Designing a minibinder against an AMED_5909 family protein

A tryptophan, flanked in sequence by a tyrosine and with an arginine one helical turn away, is the landmark of this site on an AMED_5909 family protein from Pseudonocardiaceae. The binder is a helical miniprotein of 88 residues. All structures and binding outcomes here come from computation, and none is measured.

Target sequence: MDERRPAAVWQDVQACQTLMQVHEALARLRPPKGADAARWVTYRRRSAAAYEQIADIDRGHHHEALYWAQRERTQANEIARHGVPKPGGSGAGQS

Starting binder: SEDDPFDDLIYEALESDDPDEFLQEHRDEIRELLNDEQRAGFDAFLEYISGNNDLDYVEMSAEEVLKAKRLSMAFWDFLYQVVERREQ

Modelled complex:
């Protein structure tokens, strides 16, 4: 599975014409487990940009695309501030 | 009718400051409005967002994330129909 990852490029995301194609392309570009915070932040911010772009191309899915864009931005900001969440350590009330 | 209280509930979710929390809080009410495919999509959507970073990072493969997003489209298509009725 991971042997094909070098062939997946962000260029594929920018060529998408539908929301489903964006979902599929982003799945191929998803960082592997254990990737550091910077890699996850970059991925999620680029994903947000892709969803914002597709919202104006695949207009039948406009609202859904904007929802996913905002969610990716929120996730990127959370990771940038708090690092990648650990299993069992969500950060809620542990201090 | 054109001012269906359930349409108001869905529209309110889309305009909420925290749509994820709103949808989770009103889960049972919303599920009552949905057909089987839309409900499966809604459940998949809620399962995905309930984990936030934890599910994306630790538990869900890329394939599982993609499946959840594919299933959720039936729910989102329903929301789009509500928005369309409201804008007429």
């Amino acid at each position: 599975m991971d042997e094909r990852r070098p062939a997946a490029v962000w260029q594929d995301v920018q060529a998408c014409q539908t929301l489903m194609q964006v979902h599929e392309a982003l799945a191929r570009l998803r960082p592997p487990k254990g990737a550091d915070a910077a890699r996850w932040v970059t991925y999620r911010r680029r994903s947000a940009a892709a969803y914002e772009q597709i919202a104006d191309i695949d207009r039948g899915h406009h609202h859904e695309a904007l929802y996913w864009a905002q969610r990716e931005r929120t996730q990127a900001n959370e990771i940038a501030r708090h690092g990648v969440p650990k299993p069992g350590g969500s950060g809620a009330g542990q201090s | 009718s054109e001012d269906d209280p359930f349409d108001d509930l869905i529209y309110e979710a889309l305009e909420s400051d925290d749509p994820d929390e709103f949808l989770q809080e009103h889960r049972d009410e919303i599920r009552e409005l949905l057909n089987d495919e839309q409900r499966a999509g809604f459940d998949a959507f809620l399962e995905y967002i309930s984990g936030n970073n934890d599910l994306d990072y630790v538990e869900m493969s890329a394939e599982e994330v993609l499946k959840a997003k594919r299933l959720s489209m039936a729910f989102w298509d329903f929301l789009y129909q509500v928005v369309e009725r409201r804008e007429q």

At the start, the binder's third helix lies against the target's Tyr67, Trp68 and Arg71, while its fourth runs past the target's Ala27, His23, Met20 and His63. A loop joins the two helices. Every substitution is in the binder, and each candidate is built from and compared with the best design so far.

1. Phe45→Leu + Asp54→Glu + Lys69→Phe + Asp77→Asn is predicted to be strongly deleterious. Leu45 fails to keep the phenylalanine's contact with the target's Tyr67 and Trp68. Phe69 still rests against the target's His23 and Trp68, but has no amine to hydrogen-bond with its Tyr51, and the binder shifts position. Either loss could matter, though the four changes cannot be separated here.

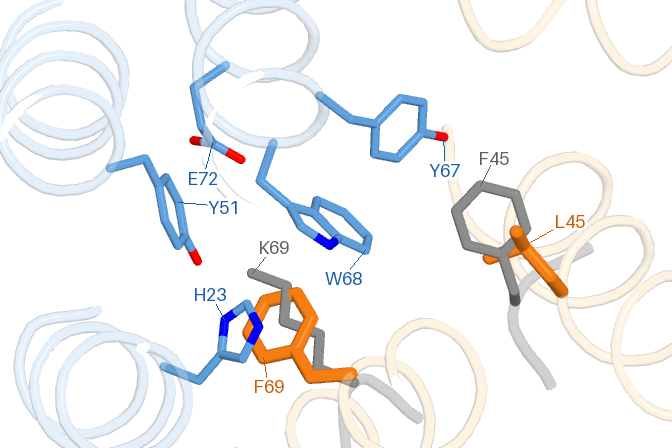
Lys69→Phe and Phe45→Leu near the target's His23, Tyr51, Tyr67 and Trp68, with old side chains gray, new ones orange and target residues blue. Only one of the repeated predictions is pictured each time, with dashes for its possible hydrogen bonds; a bond that most other predictions lack is treated as absent in the text.

2. With Asp56→Ser + Met73→Asn + Val83→Leu, predicted affinity decreases sharply. Met73 in the fourth helix spans the target's Met20 and His61, whereas the shorter, polar asparagine reaches only Met20. Leu83 just grazes the target's His63, Ser56 has no stable partner, and the pose moves. Lost nonpolar contact is a plausible cause.

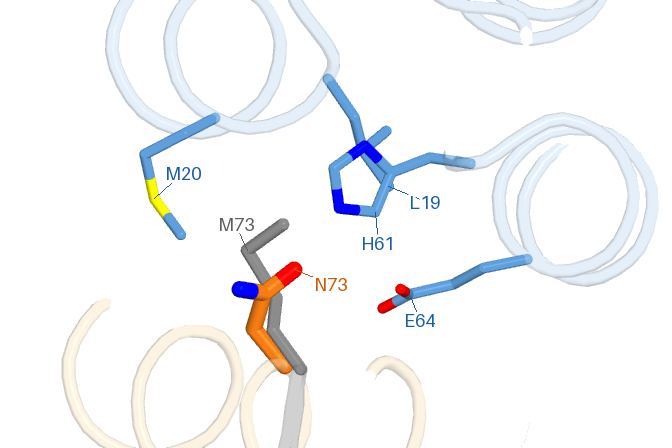
Met73→Asn beside the target's Leu19, Met20, His61 and Glu64.

3. Tyr57→Glu leaves predicted binding essentially unchanged. This loop position gives up contact with the target's Val84 for salt bridges to its Arg30 and Arg44, plus a backbone hydrogen bond with Arg30. The exchange seems to be about even, and the starting design stays.

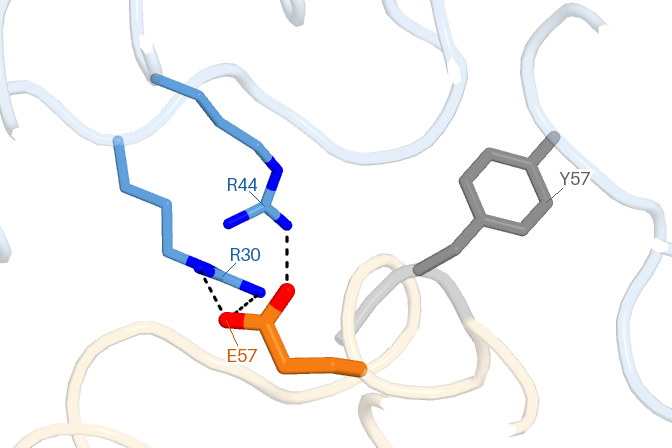
Tyr57→Glu with the target's Arg30 and Arg44, the old binder overlaid on the new pose.

4. Met60→Arg + Leu66→Thr + Lys69→Leu is predicted to bind far more weakly. No reliable complex emerges, so only the old contacts offer clues. Leu66 covers the target's His23, Glu24 and Ala27, which threonine may do less well, and leucine cannot replace the bond from Lys69 to the target's Tyr51. Arg60 would also bring positive charge near the target's Arg30.

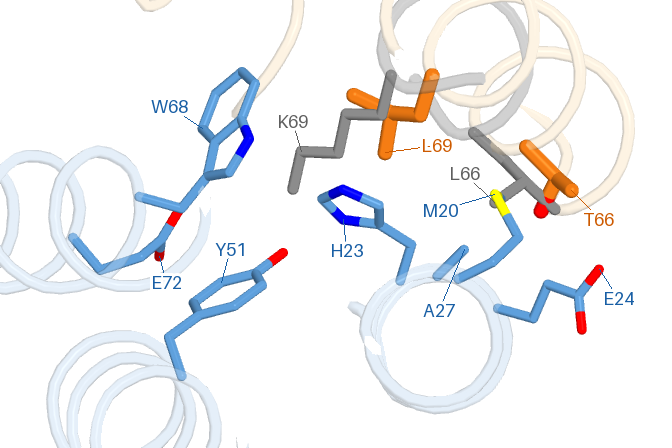
Lys69→Leu and Leu66→Thr among the target's His23, Glu24, Ala27, Tyr51 and Trp68.

5. Predicted binding is greatly reduced by Asp20→Leu + Met60→Arg + Arg70→Ser + Met73→Gln. The binder's placement is again uncertain. Asp20, in the second helix, hydrogen-bonds to the target's Tyr67 and pairs with its Arg71, and a leucine side chain can do neither. Arg70 and Met73, which both lean on the target's Met20, are replaced too, so the blame may be shared.

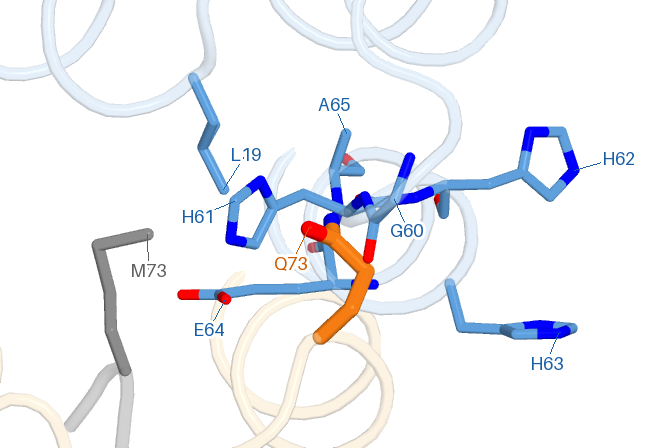
Met73→Gln near the target's Leu19, His61 and Glu64, the variant overlaid on the earlier design's pose.

6. Tyr57→Trp is predicted to be neutral. The larger ring lies against the target's Trp40, Arg44, Ile79 and Pro85, and the backbone bonds to Arg30. The broader contact brings no evident gain. With tyrosine, glutamate and tryptophan all faring alike, this position appears tolerant.

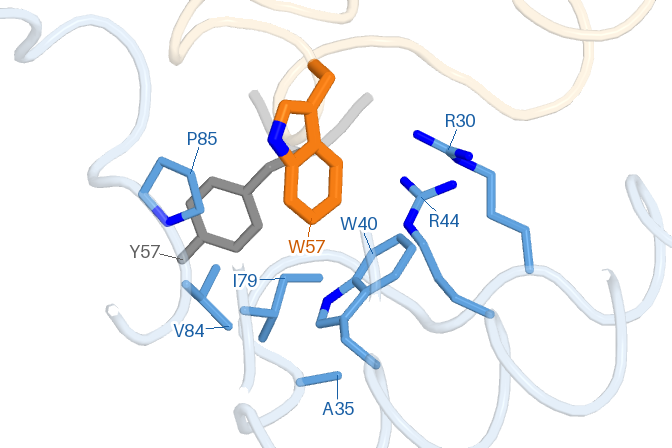
Tyr57→Trp among the target's Arg30, Trp40, Arg44, Ile79 and Pro85.

7. For Asp54→Asn + Leu55→Met + Val65→Leu + Leu66→Phe, predicted affinity decreases steeply. The model cannot settle on a binding mode. The first three original residues only brush the target, but Leu66 sits firmly against its His23, Glu24 and Ala27. A rigid aromatic ring may fit poorly there, although this candidate does not test that alone.

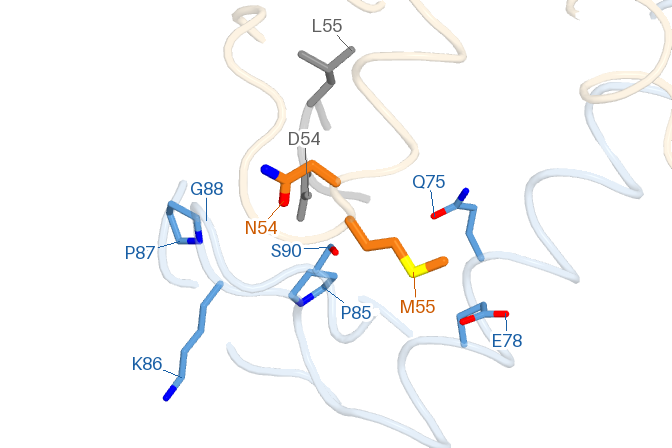
Leu55→Met and Asp54→Asn near the target's Gln75, Glu78, Pro85 and Pro87, the variant overlaid on the earlier design's pose.

8. Pro19→Lys is predicted to be beneficial and becomes the best design so far. The proline has no lasting target contact, and the lysine only skims the target's Tyr67. Elsewhere, the binder's Asn53 gains a hydrogen bond to the target's Arg71, and Tyr57 gains one to its Glu72. The effect may be indirect, with the removal of proline letting the second helix settle differently.

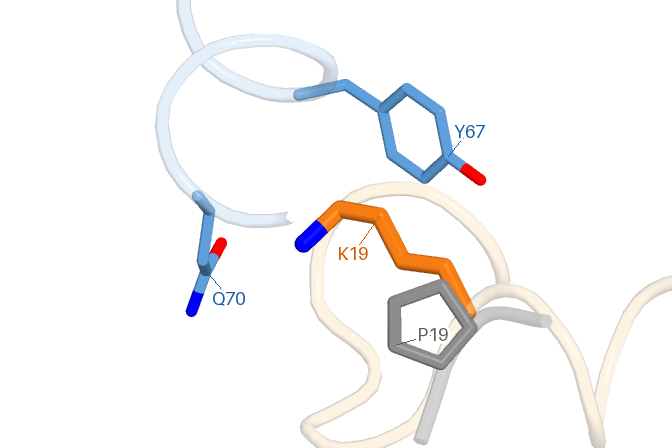
Pro19→Lys beside the target's Tyr67 and Gln70.

9. Lys19→Val + Phe45→Ala + Ile49→Asp + Val58→Ile is predicted to bind more weakly. Asp49 gains a salt bridge with the target's Arg71, and Ile58 reaches its Val84 as well as Trp40. However, Ala45 loses the target's Tyr67 and Trp68, the binder's Tyr48 leaves Trp68, and its Asp20 loses both polar links. The gains apparently cannot offset this loosening around the aromatic patch.

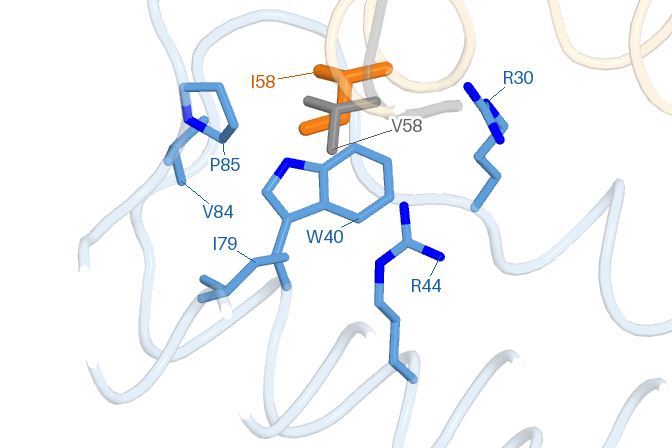
Val58→Ile near the target's Trp40, Arg44, Ile79 and Val84.

10. Tyr48→Phe + Lys69→Asn + Met73→Ile brings a large decrease in predicted affinity. Phe48 keeps the target's Trp68 but loses Arg71. Asn69 hydrogen-bonds to the target's His23, giving up the lysine's links to Tyr51, Trp68 and Glu72, while Ile73 trades the target's His61 for other neighbors. A short amide probably cannot match lysine's reach and charge.

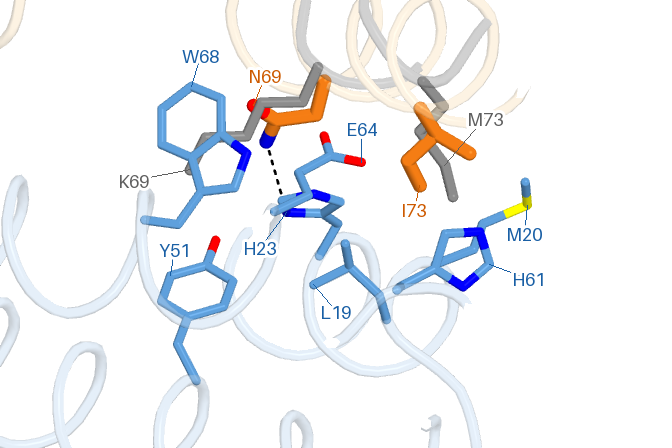
Met73→Ile and Lys69→Asn among the target's Met20, His23, Tyr51, His61 and Trp68.

11. Ile49→Leu is predicted to be highly deleterious. The side chain moves from the target's Arg71 to Tyr67, while the binder's Phe45 loses contact with the target's Trp68 and its Asp20 no longer rests against Tyr67. In this sequence, merely moving a branch point seems to disturb the neighbors, though the contacts hardly explain so large an effect.

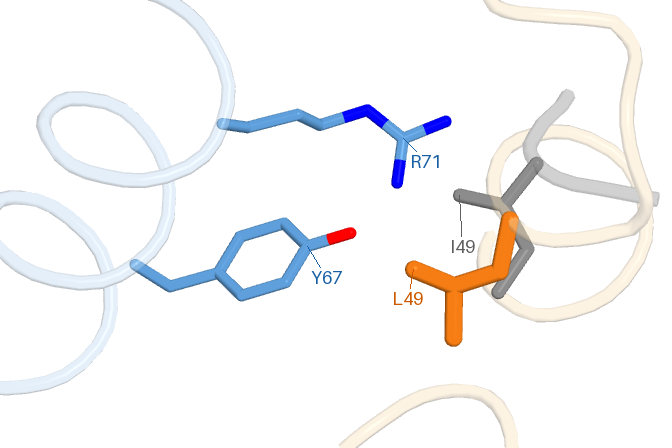
Ile49→Leu beside the target's Tyr67 and Arg71.

12. With Phe45→Asp + Val65→Thr + Arg70→Gly, predicted binding is much reduced. Asp45 makes no sustained contact with the target's aromatic pair. Gly70 loses the salt bridge to the target's Glu24 and most contact with Met20, and glycine may also weaken the helix. The binder shifts, with its Asp20, Tyr48 and Ile49 all losing interactions.

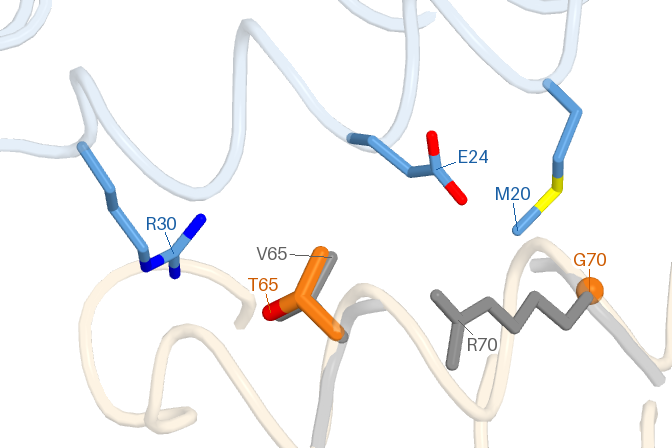
Arg70→Gly and Val65→Thr near the target's Met20, Glu24 and Arg30.

13. Asp20→Trp + Met60→Tyr + Lys69→Asn + Trp76→Asn is predicted to bind much more weakly. No dependable pose is found. The changes remove the polar side chains of Asp20 and Lys69, along with the Trp76 ring that lies against the target's Glu64 and Tyr67. Any of these could contribute.

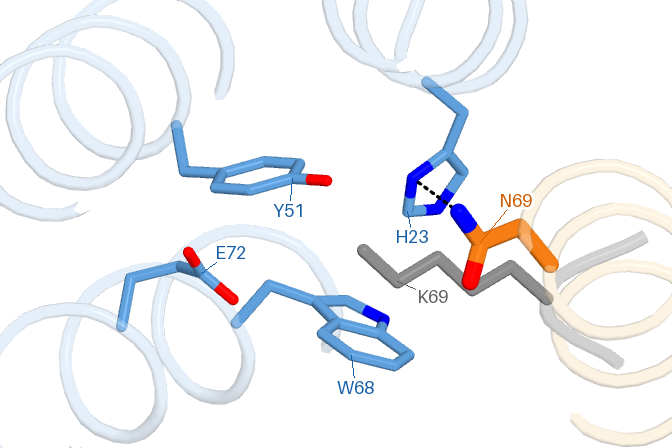
Lys69→Asn with the target's His23, Tyr51, Trp68 and Glu72.

14. Predicted affinity holds steady with Asp54→Glu. The aspartate sits near the like-charged Glu78 of the target, whereas the longer glutamate meets its Pro85. The binder's Asp56 gains salt bridges to the target's Arg30 and Arg44 as Tyr57 loses its bonds to Arg30 and Glu72. These changes appear to cancel, and the design from candidate 8 stays.

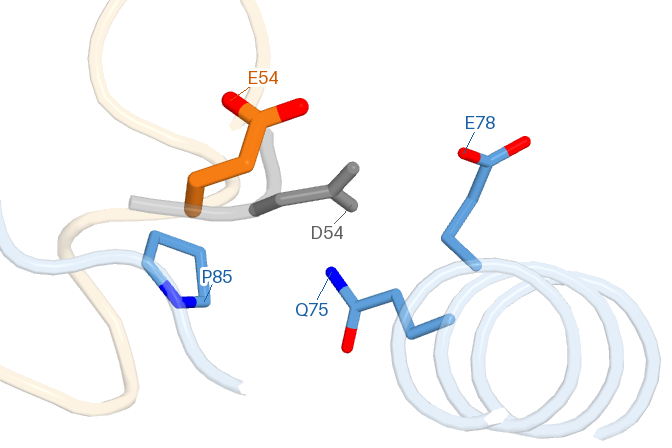
Asp54→Glu near the target's Gln75, Glu78 and Pro85.

15. Asp54→Glu + Val58→Glu + Lys67→Glu + Tyr80→Glu is predicted to bind more tightly, and all four substitutions are carried forward. Glu80 hydrogen-bonds to the backbone of the target's His62, His63 and Glu64, at the start of a helix, where exposed amide groups suit a carboxylate. Glu58 exchanges contact with the target's Trp40 for a salt bridge to Lys86. Glu54 and Glu67 have no regular partners, and no single change can be credited.

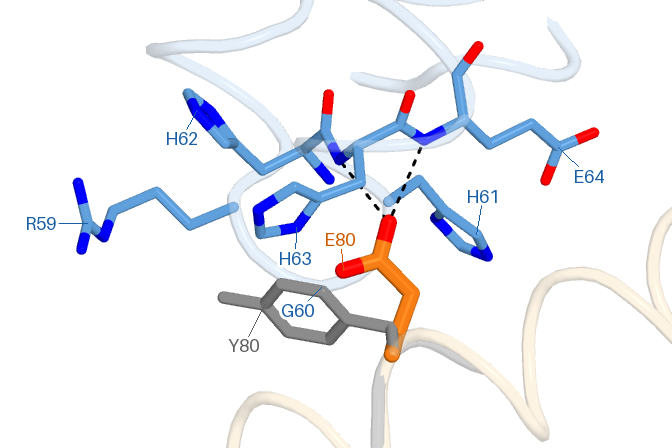
Tyr80→Glu beside the target's stretch from Arg59 to Glu64.

16. Glu59→Phe + Asp77→Asn + Glu80→Ala is predicted to be neutral and is not kept. Ala80 loses the glutamate's whole hydrogen-bond network, and Phe59 finds no partner. Asn77 keeps a bond to the target's His61 while removing a negative charge near its Glu64. Either that relief offsets the loss, or Glu80 matters less than its contacts suggest.

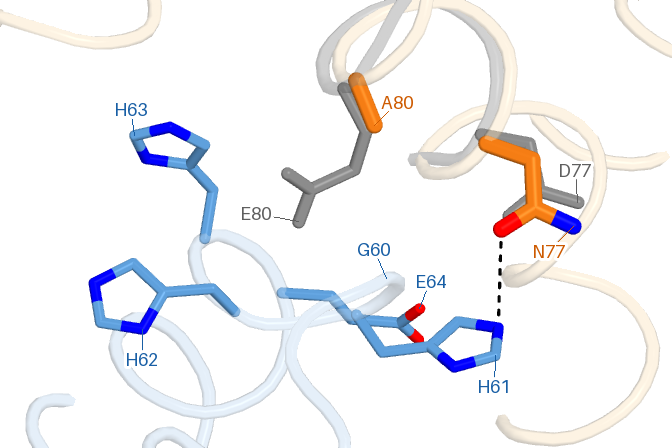
Glu80→Ala and Asp77→Asn along the target's Gly60 to Glu64.

17. Predicted binding is improved by Ile49→Leu + Asp56→Gly + Tyr57→Glu, which becomes the best design so far. Glu57 forms salt bridges with the target's Arg30 and Arg44, despite lying near its Glu72, and the binder's Glu58 now pairs with Arg44 too. Leu49 only lightly meets the target's Tyr67 and Arg71. In earlier backgrounds, Tyr57→Glu alone is neutral and Ile49→Leu strongly deleterious in prediction, so context evidently matters. Perhaps Gly56 frees the loop to position its glutamates.

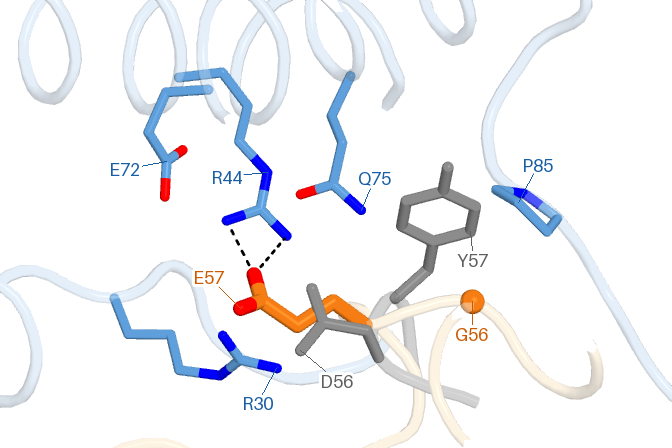
Tyr57→Glu and Asp56→Gly near the target's Arg30, Arg44, Glu72 and Pro85, the old binder overlaid on the new pose.

18. Asp17→Gly + Glu59→Ile + Lys69→Leu + Met73→Arg is predicted to be severely deleterious. The complex cannot be modelled with confidence. Isoleucine cannot keep the salt bridge from Glu59 to the target's Lys33, nor leucine the bond from Lys69 to its Tyr51. Arginine would also put a charge where Met73 nestles against the target's Leu19, Met20 and His61.

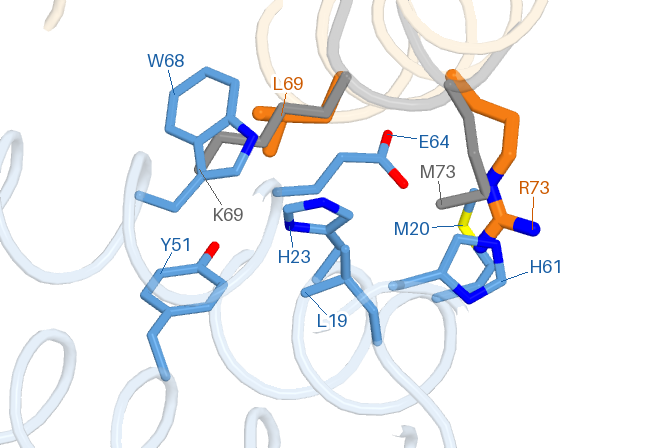
Met73→Arg and Lys69→Leu among the target's Leu19, Met20, His23, Tyr51 and Trp68.

The best design overall is candidate 17, which has a confidently modelled interface and is predicted to bind far more tightly than the start. It carries Pro19→Lys + Ile49→Leu + Asp54→Glu + Asp56→Gly + Tyr57→Glu + Val58→Glu + Lys67→Glu + Tyr80→Glu.

Final binder: SEDDPFDDLIYEALESDDKDEFLQEHRDEIRELLNDEQRAGFDAFLEYLSGNNELGEEEMSAEEVLEAKRLSMAFWDFLEQVVERREQ

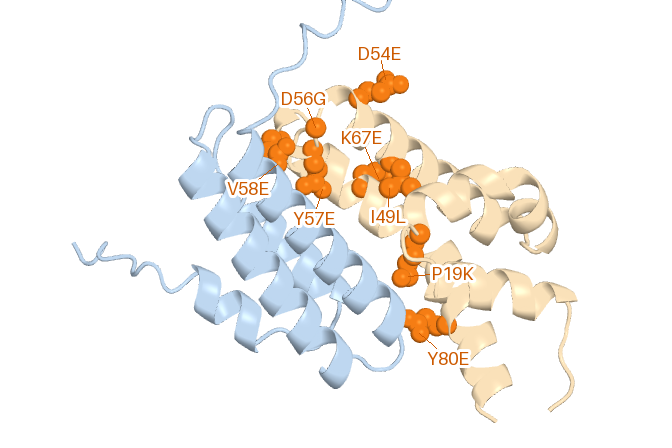
The whole final complex, with the target pale blue, the binder pale orange and side chains that differ from the start as orange spheres.

Against this target, the predictions favor covering its Tyr67, Trp68 and Arg71 with the binder's aromatic Phe45, Tyr48 and Trp76, with Asp20 adding polar links and lysine preferred to proline at 19. In the fourth helix, they favor Lys69 reaching the target's Tyr51, Leu66 against its His23 and Ala27, and Arg70 and Met73 over its Met20. The evidence for these retained residues comes from combined substitutions, so their individual contributions remain uncertain.

The predictions also favor an acidic binder loop, with glutamates at 57 to 59 facing the target's Arg30, Lys33 and Arg44, although a new salt bridge does not guarantee a gain. Glutamate at binder position 80 suits the target's backbone at His62 to Glu64 but may be dispensable. They argue against removing the binder's Phe45 ring, replacing Lys69 with an uncharged residue, swapping Asp20 for a hydrophobic one or making Met73 polar. Even a conservative change at binder position 49 needs checking in the sequence that will carry it.